Client: My target is the copper chaperone PCu(A)C from Brevundimonas: MFKRALTLTASLAMLAASPAIAEEPASAGPLDLTRRIVASSGAAGEDSAGYVRIRNGSPVADELVGVSCACAERVEFHRINRGPDGVSMDADPIWIVPGRGTLEVRPGSDLHFMLIRFDPTEAAAGQVRLTFRFRDAGAVEADFALTGDSRAAWAAFD

The starting design is a 65-residue minibinder: MKKYKPNFHFPIPAKEVKEAAEKGELDALLEKKKLEMADETGVEEDRAKKYVAIIISTTIEMLNQ

Backbone model:
């Protein structure tokens, strides 16, 4: 037992060293939050974009109704709407996590959230802690990795 | 400066972006729409500039498809 436990620990450390972003599990009931990143602005008081993938193992859809962080004055949800007559931005829309589905808030998509007046001094070990609030699943705290290149970091999870 | 309105909808017509791009006037359009967003939504001008830049760049991407 002792020797096998040490071997497994060493193997887990090697696997954890490969990804660009190491993740702790972050779950709220049937919801799993992965690909958790925040764009590092490098300057205190600037806004920073955040990204996440939310999988729902339940057949029932849920709603993301709020995000907060000690690292920001507030968090705004943004949706880019593309239409034949033009493009618009909506602030603070309700985001649906489909039943047995996934909500992807990824770099380069029509969705992101914005940490307004982001304070990087709130980071610990290259991460900031955000609270996600879902209508049905409730609240979850999740650690988000700071990155200088959100598109590259997002792609590295593949 | 207007008070911030946390729920907003801010559109830019694609024709307006296309015409500005054809005339080499995208910087002027950005400035104009930044001021309009700030006035209508209470978003601070520097932030409005970033949001408008996203809308304009997205429109150009669509027009190039």
């Amino acid at each position: 037992m002792f020797k096998r436990a040490l071997t497994l620990t060493a193997s887990l450390a090697m696997l954890a060293a490969s990804p660009a972003i190491a993740e702790e599990p972050a779950s709220a009931g049937p919801l799993d939050l992965t690909r958790r990143i925040v764009a590092s602005s490098g300057a205190a008081g600037e806004d920073s974009a955040g990204y996440v993938r939310i999988r729902n193992g339940s057949p029932v859809a849920d709603e993301l109704v709020g995000v907060s962080c000690a690292c920001a004055e507030r968090v705004e949800f943004h949706r880019i709407n593309r239409g034949p007559d033009g493009v618009s931005m909506d602030a603070d829309p309700i985001w649906i996590v489909p039943g047995r589905g996934t909500l992807e808030v990824r770099p380069g998509s029509d969705l992101h959230f914005m940490l307004i007046r982001f304070d990087p001094t709130e980071a610990a070990a290259g991460q900031v802690r955000l609270t996600f609030r879902f209508r049905d699943a409730g609240a979850v705290e999740a650690d988000f990795a700071l990155t200088g290149d959100s598109r590259a970091a997002w792609a590295a999870f593949d | 400066m207007k008070k911030y309105k946390p729920n907003f909808h801010f559109p830019i017509p694609a024709k307006e972006v296309k015409e500005a791009a054809e005339k080499g006037e995208l910087d002027a359009l950005l400035e104009k729409k930044k001021l309009e967003m700030a006035d209508e939504t209470g978003v601070e001008e520097d932030r409005a500039k970033k949001y408008v830049a996203i809308i304009i760049s997205t429109t150009i991407e669509m027009l190039n498809q």

How does it sit?

Consultant: Every structure and binding outcome here is a prediction from a modelled interface, with nothing measured. The binder lays a strand alongside a target strand, with backbone hydrogen bonds from its F8, F10 and I12 to target A91, M89 and V87. On its third helix, Y51, I54, I55, T58 and M62 cover target H78, I80, R82, V87 and M89. Binder Y4 and Y51 hydrogen-bond to target E76, while binder E44 and R47 form salt bridges with target R117 and D47.

Client: What does R47H do to the binder?

Consultant: Besides pairing with target D47, the arginine rests on I116, near the positive R74 and R117. The mutant ranks worse, so the starting design remains the parent, the one each mutant is built on and compared with. Histidine touches I116 and hydrogen-bonds to D47, which is probably a poor substitute for the salt bridge.

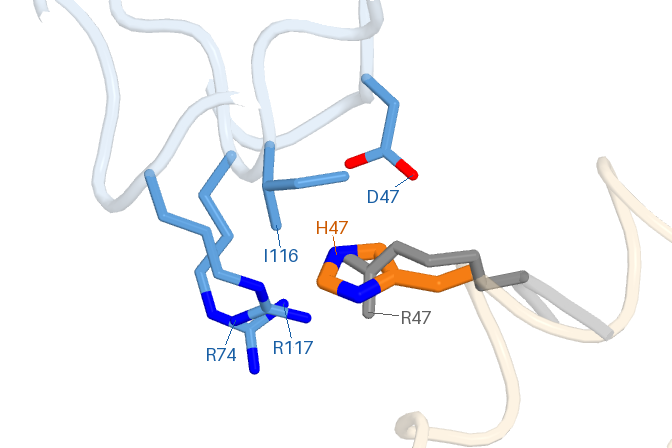
R47H, with the old side chain gray, the new one orange, and target D47, R74, I116 and R117 blue. These views use one predicted model apiece and draw its polar contacts as dashes; the description keeps to bonds found in a majority of the models.

Client: And N7D+T58I?

Consultant: N7 only grazes target A91 and D92, and T58 lies against R82 and V87. Predicted binding is stronger, and both changes carry forward. D7 meets target P93, while I58 adds I80 to threonine's contacts. Isoleucine plausibly suits that greasy patch better, though this mutant cannot divide the credit.

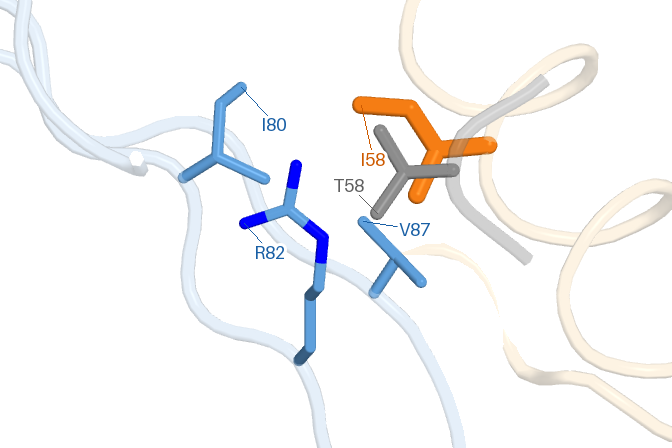
T58I beside target I80, R82 and V87.

Client: What about P11F+Y51H+I55M?

Consultant: P11 touches target S88, Y51 bonds to E76 and leans on H78 and M89, and I55 covers V87 through M89. The result is a large predicted loss. F11 spreads over target D85 through S88 and M55 keeps isoleucine's partners, but H51 retains only M89. Losing E76 and H78 is a likely cause, although three changes blur the picture.

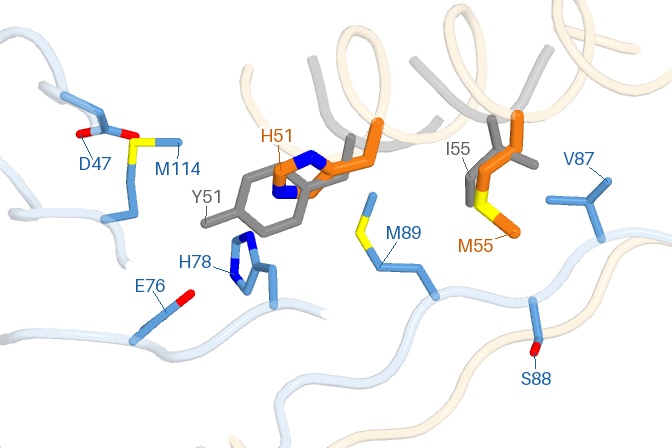
Y51H and I55M among target D47, E76, H78, V87, S88, M89 and M114.

Client: How does Y4F+I12K+E44F fare?

Consultant: In the parent, Y4 touches target R74 and bonds to E76, I12 pairs with V87's backbone, and E44 now hardly reaches R117. This mutant ranks far worse, and the model cannot place it reliably. Removing a hydroxyl, adding a charge to the strand or replacing an acid could each be responsible.

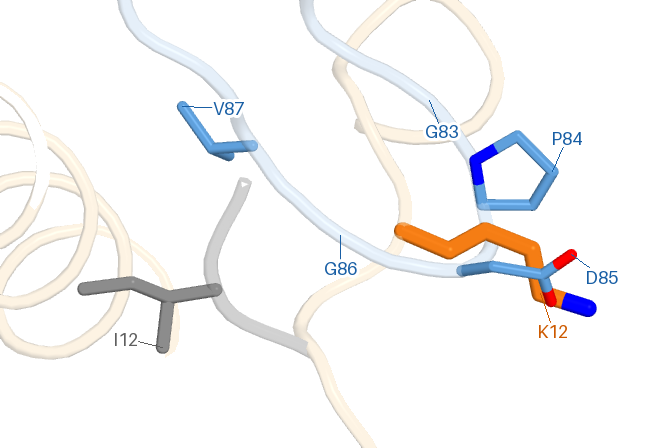
I12K, laid onto the parent's pose, near target G83, P84, D85, G86 and V87.

Client: Take F10L+Y51F.

Consultant: F10 shares a backbone bond with target M89, and Y51 offers its hydroxyl to E76. The modelled interaction gets much weaker. F51 still lies on target H78 and M89, but both hydrogen bonds vanish, as do the ones from binder F8 to A91 and Y4 to E76. The strand pairing seems to loosen, and either change could contribute.

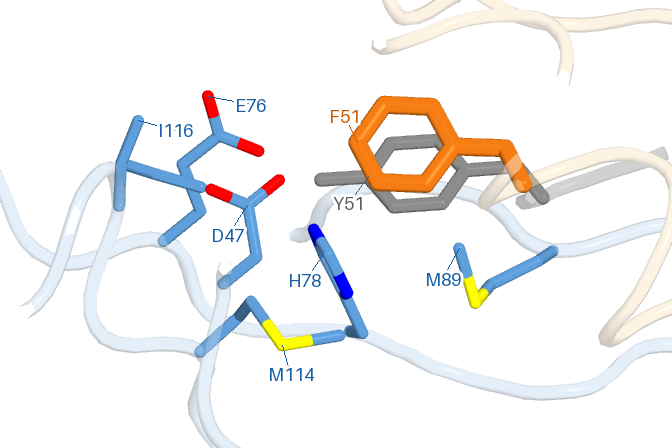
Y51F with target D47, E76, H78, M89, M114 and I116.

Client: What happens with S57K?

Consultant: S57 is on the third helix, without a lasting target contact. The ranking is essentially level, so the parent keeps serine. Lysine finds no partner either, which probably explains the indifference.

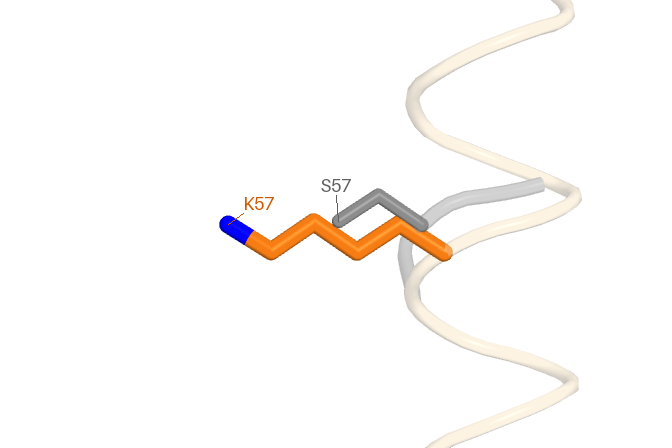
S57K, with no target residue near enough to draw.

Client: And F8N+I12V+I58L?

Consultant: F8 lies along target M89, D90 and A91, I12 pairs with V87, and I58 sits against I80, R82 and V87. By the model, this mutant is far less likely to bind, and no dependable pose emerges. Trading the strand's aromatic ring for a small polar group may remove important packing, but the two subtler changes cannot be cleared.

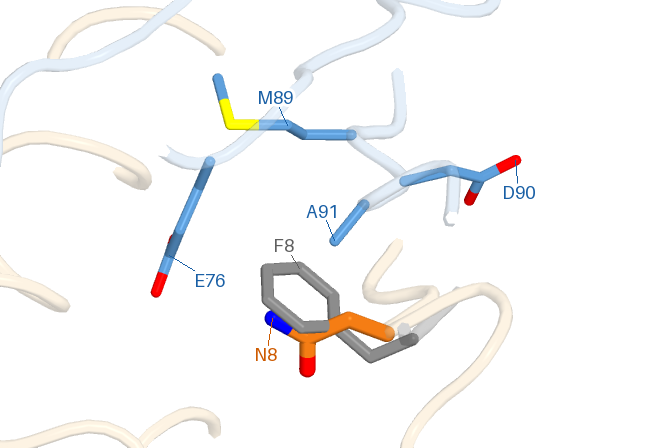
F8N near target E76, M89, D90 and A91.

Client: How about P11F+I54M+T59I?

Consultant: P11 contacts target S88, I54 contacts M89, and T59 just brushes V87. This is a predicted gain, and the mutant becomes the parent. F11 covers target D85 through S88, M54 reaches H112 as well as M89, and I59 settles on V87. Broader nonpolar coverage probably helps. P11F also appears in a mutant that ranks far worse, so a group's outcome need not describe each member.

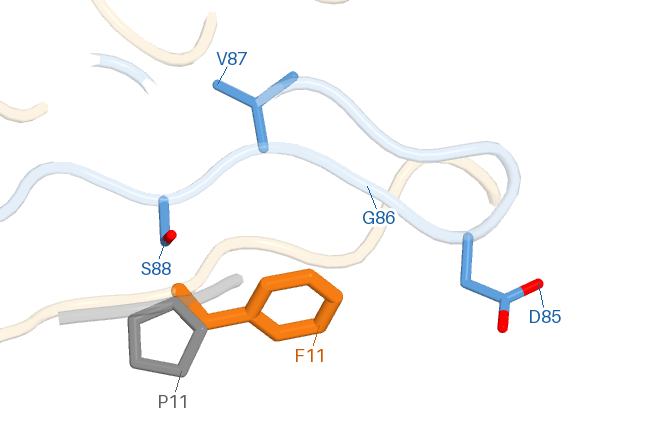
P11F alongside target D85, G86, V87 and S88.

Client: What comes of F10I+I59V?

Consultant: F10 pairs with target M89 through its backbone, and I59 rests on V87. Predicted binding is about unchanged, and neither change is adopted. I10 keeps the backbone bond and also presses against M89, while V59 still meets V87. Both positions apparently accept these smaller nonpolar residues.

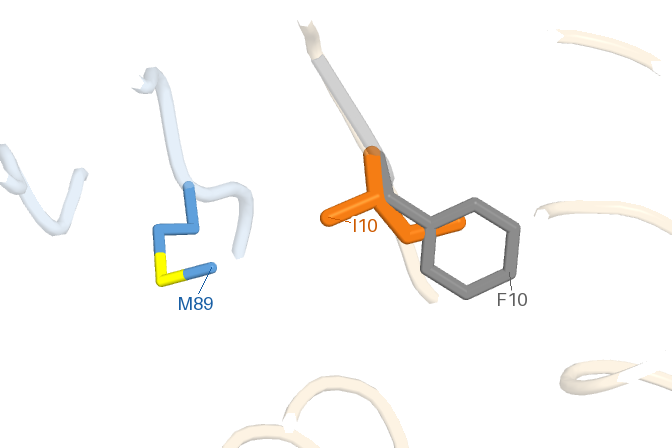
F10I next to target M89.

Client: And A21I?

Consultant: A21 belongs to the first helix and has no regular contact with the target. The mutant ranks better, so I21 joins the parent. It has no such contact either, leaving the gain unexplained by the interface. Better packing within the binder is only a guess.

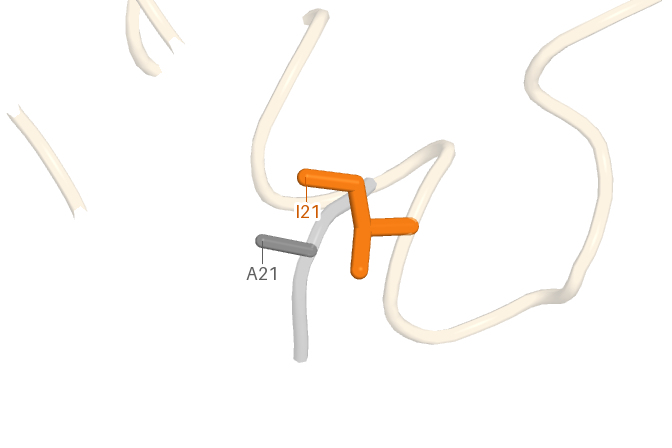
A21I, with no target residue within drawing range.

Client: What does D7T+Y51F give?

Consultant: D7 now has a backbone bond to target A91 and touches P93, while Y51 still bonds to E76. Predicted binding is much weaker. T7 keeps its backbone bond but leaves P93. F51 keeps its ring contacts but loses E76, which pairs with binder R47 as that arginine leaves I116. The two earlier mutants that replace Y51 also fall sharply, suggesting the hydroxyl matters, though none changes it alone.

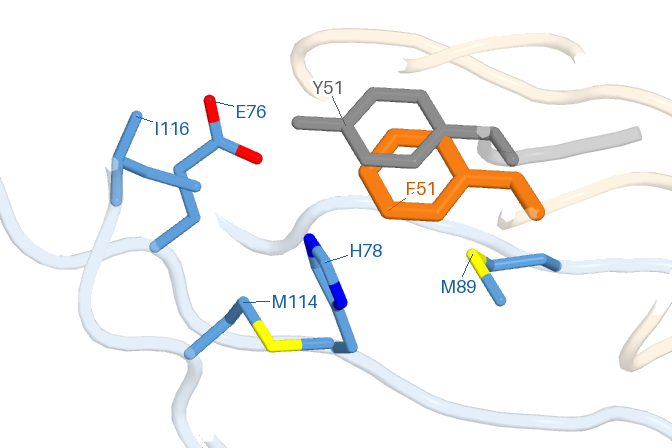
Y51F amid target E76, H78, M89, M114 and I116.

Client: What about going back with D7N?

Consultant: D7 lies on target A91 and P93, bonded to A91's backbone. The reversal ranks worse. Asparagine bonds to the backbone of target D92 instead. Binder Y4, which in this parent sits by target E63 and I94, swings back to R74 and E76. The cost may come from rearranging this end of the strand.

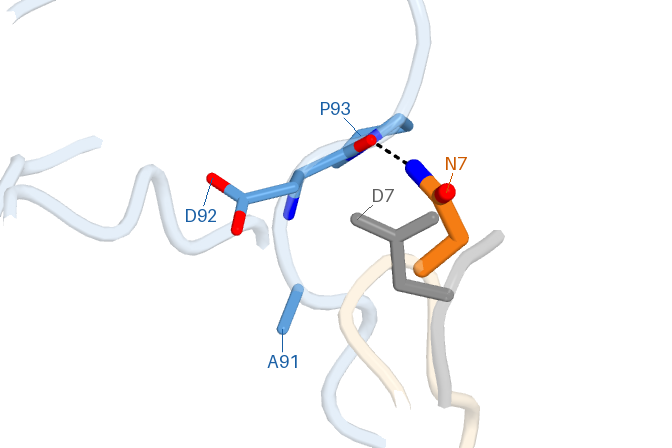
D7N beside target A91, D92 and P93.

Client: And K2R+D7S?

Consultant: K2, in the opening loop, is near the similarly charged target R135, and D7 holds A91 and P93. The modelled interaction stays about the same, and the parent stands. R2 has no stable partner, while S7 gives up the packing but preserves the backbone bond to A91. That bond may matter more than the charge.

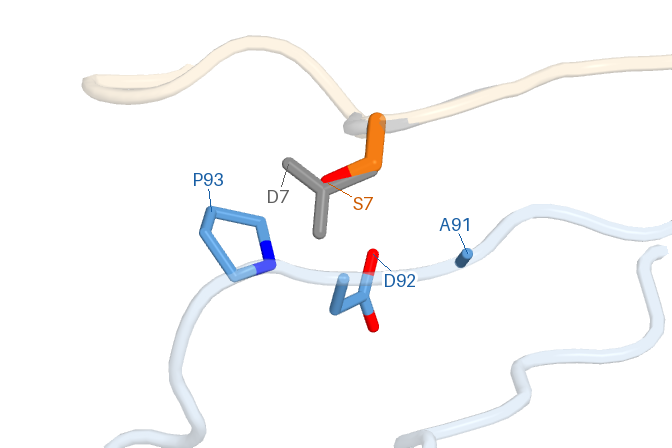
D7S with target A91, D92 and P93.

Client: What is the effect of F8Y+R47A?

Consultant: F8 rests on target M89 and A91, with a backbone bond to the latter, and R47 pairs with target D47 while leaning on I116. The mutant is less likely to bind, by the model. Y8 keeps those contacts and adds hydrogen bonds to target E76 and H78, but A47 scarcely reaches D47. Losing the salt bridge may outweigh the new bonds, in keeping with R47H, although the tyrosine's own effect is not isolated.

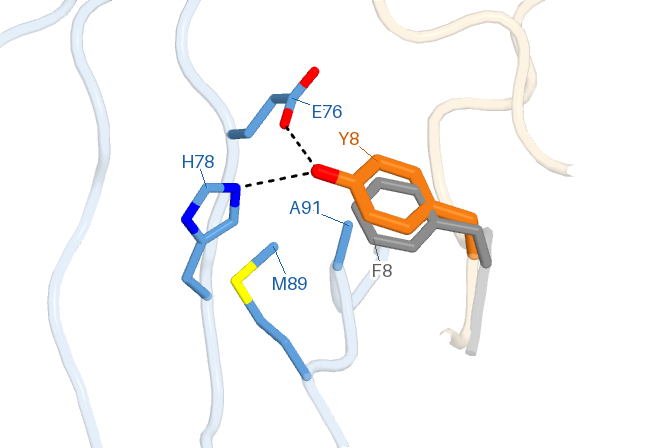
F8Y among target E76, H78, M89 and A91.

Client: How does K2R do alone?

Consultant: K2's one notable neighbour is target R135. There is no appreciable predicted gain or loss, so lysine stays. Arginine makes no persistent contact, suggesting that the nearby like charge costs the parent little.

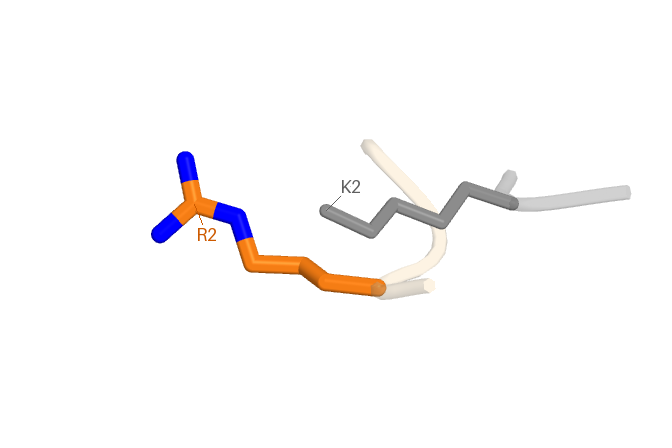
K2R, with the old binder laid onto the new pose and no target residue close enough to show.

Client: What about D7V?

Consultant: Again, aspartate bonds to target A91's backbone and touches A91 and P93. The mutant ranks level with the parent, which is retained. Valine reproduces all those contacts without a charge, supporting the idea that backbone pairing is what this position chiefly supplies.

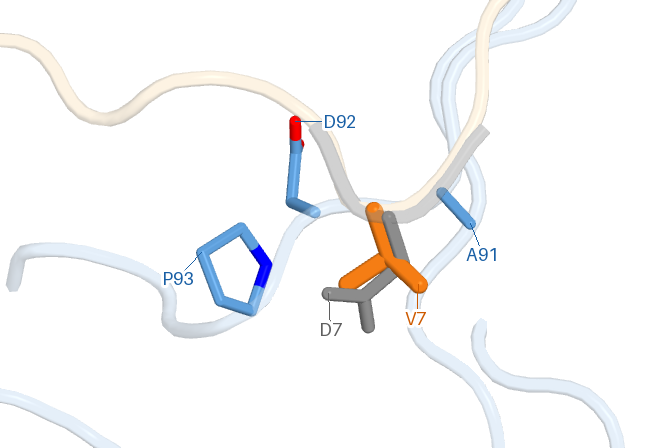
D7V next to target A91, D92 and P93.

Client: And Y4H+R47K?

Consultant: Y4 hydrogen-bonds to target E63 and lies against P93 and I94, while R47 has its salt bridge to target D47. The predicted loss is large. H4 keeps P93 and I94 but trades E63 for D92. K47 stays on target I116 and near the positive R117, yet no longer pairs with D47. A positive charge alone may not replace arginine here, though the histidine could share the blame.

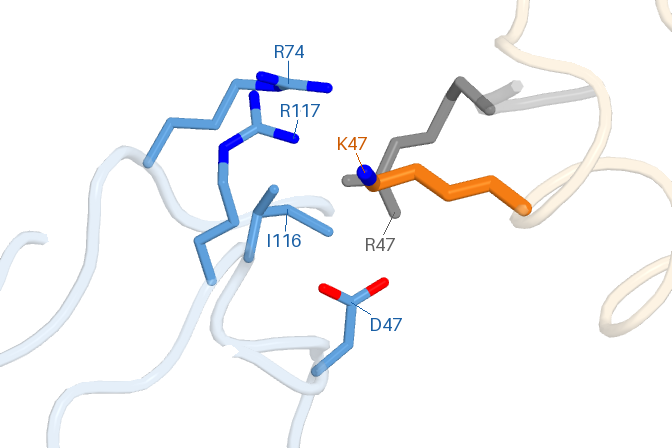
R47K with target D47, R74, I116 and R117.

Client: What does K50H+I58E do?

Consultant: K50 only skims target G45 and D47, whereas I58 sits against I80, R82 and V87. The modelled interaction gets far weaker. H50 remains at the margin. E58 forms a salt bridge with target R82 and keeps V87, but loses I80. Putting a charge on that nonpolar patch probably costs more than the salt bridge returns, although K50H cannot be excluded.

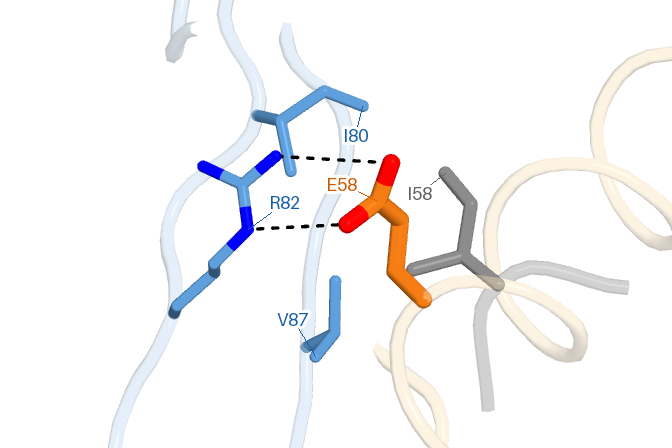
I58E beside target I80, R82 and V87.

Client: Which design ranks best overall?

Consultant: The one carrying N7D+P11F+A21I+I54M+T58I+T59I, which ranks far better than the start and has a confidently predicted interface: MKKYKPDFHFFIPAKEVKEAIEKGELDALLEKKKLEMADETGVEEDRAKKYVAMIISIIIEMLNQ

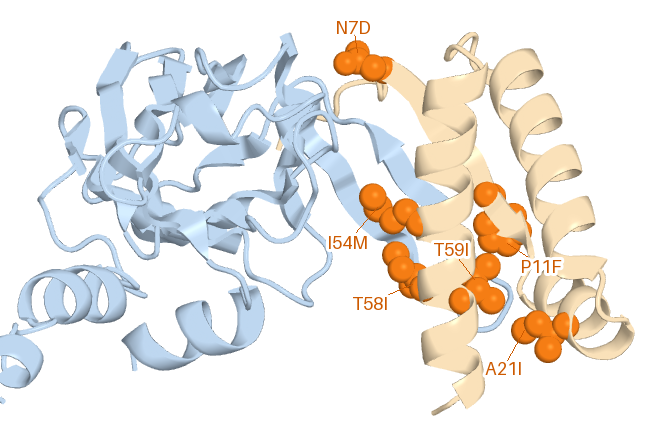
The whole final complex, with the target pale blue, the binder pale orange and the side chains that differ from the start as orange spheres.

Client: So what does this target want from a binder?

Consultant: The predictions favor a binder strand, positions 7 to 12, whose backbone pairs with target V87, M89 and A91. They favor phenylalanine at 8 and 11, phenylalanine or isoleucine at 10 and isoleucine at 12, while 7 accepts aspartate, serine or valine. On the third helix, they favor arginine at 47 for target D47, tyrosine at 51 for target E76 and H78, and nonpolar side chains at 54, 55, 58, 59 and 62 over target I80, V87 and M89. Isoleucine at 21 helps the ranking for no evident reason.

They argue against replacing binder R47 or Y51, against asparagine at 7 or 8, and against a charge at 12 or 58. Apart from R47H and D7N, those warnings rest on mutants with several changes, so they are less certain.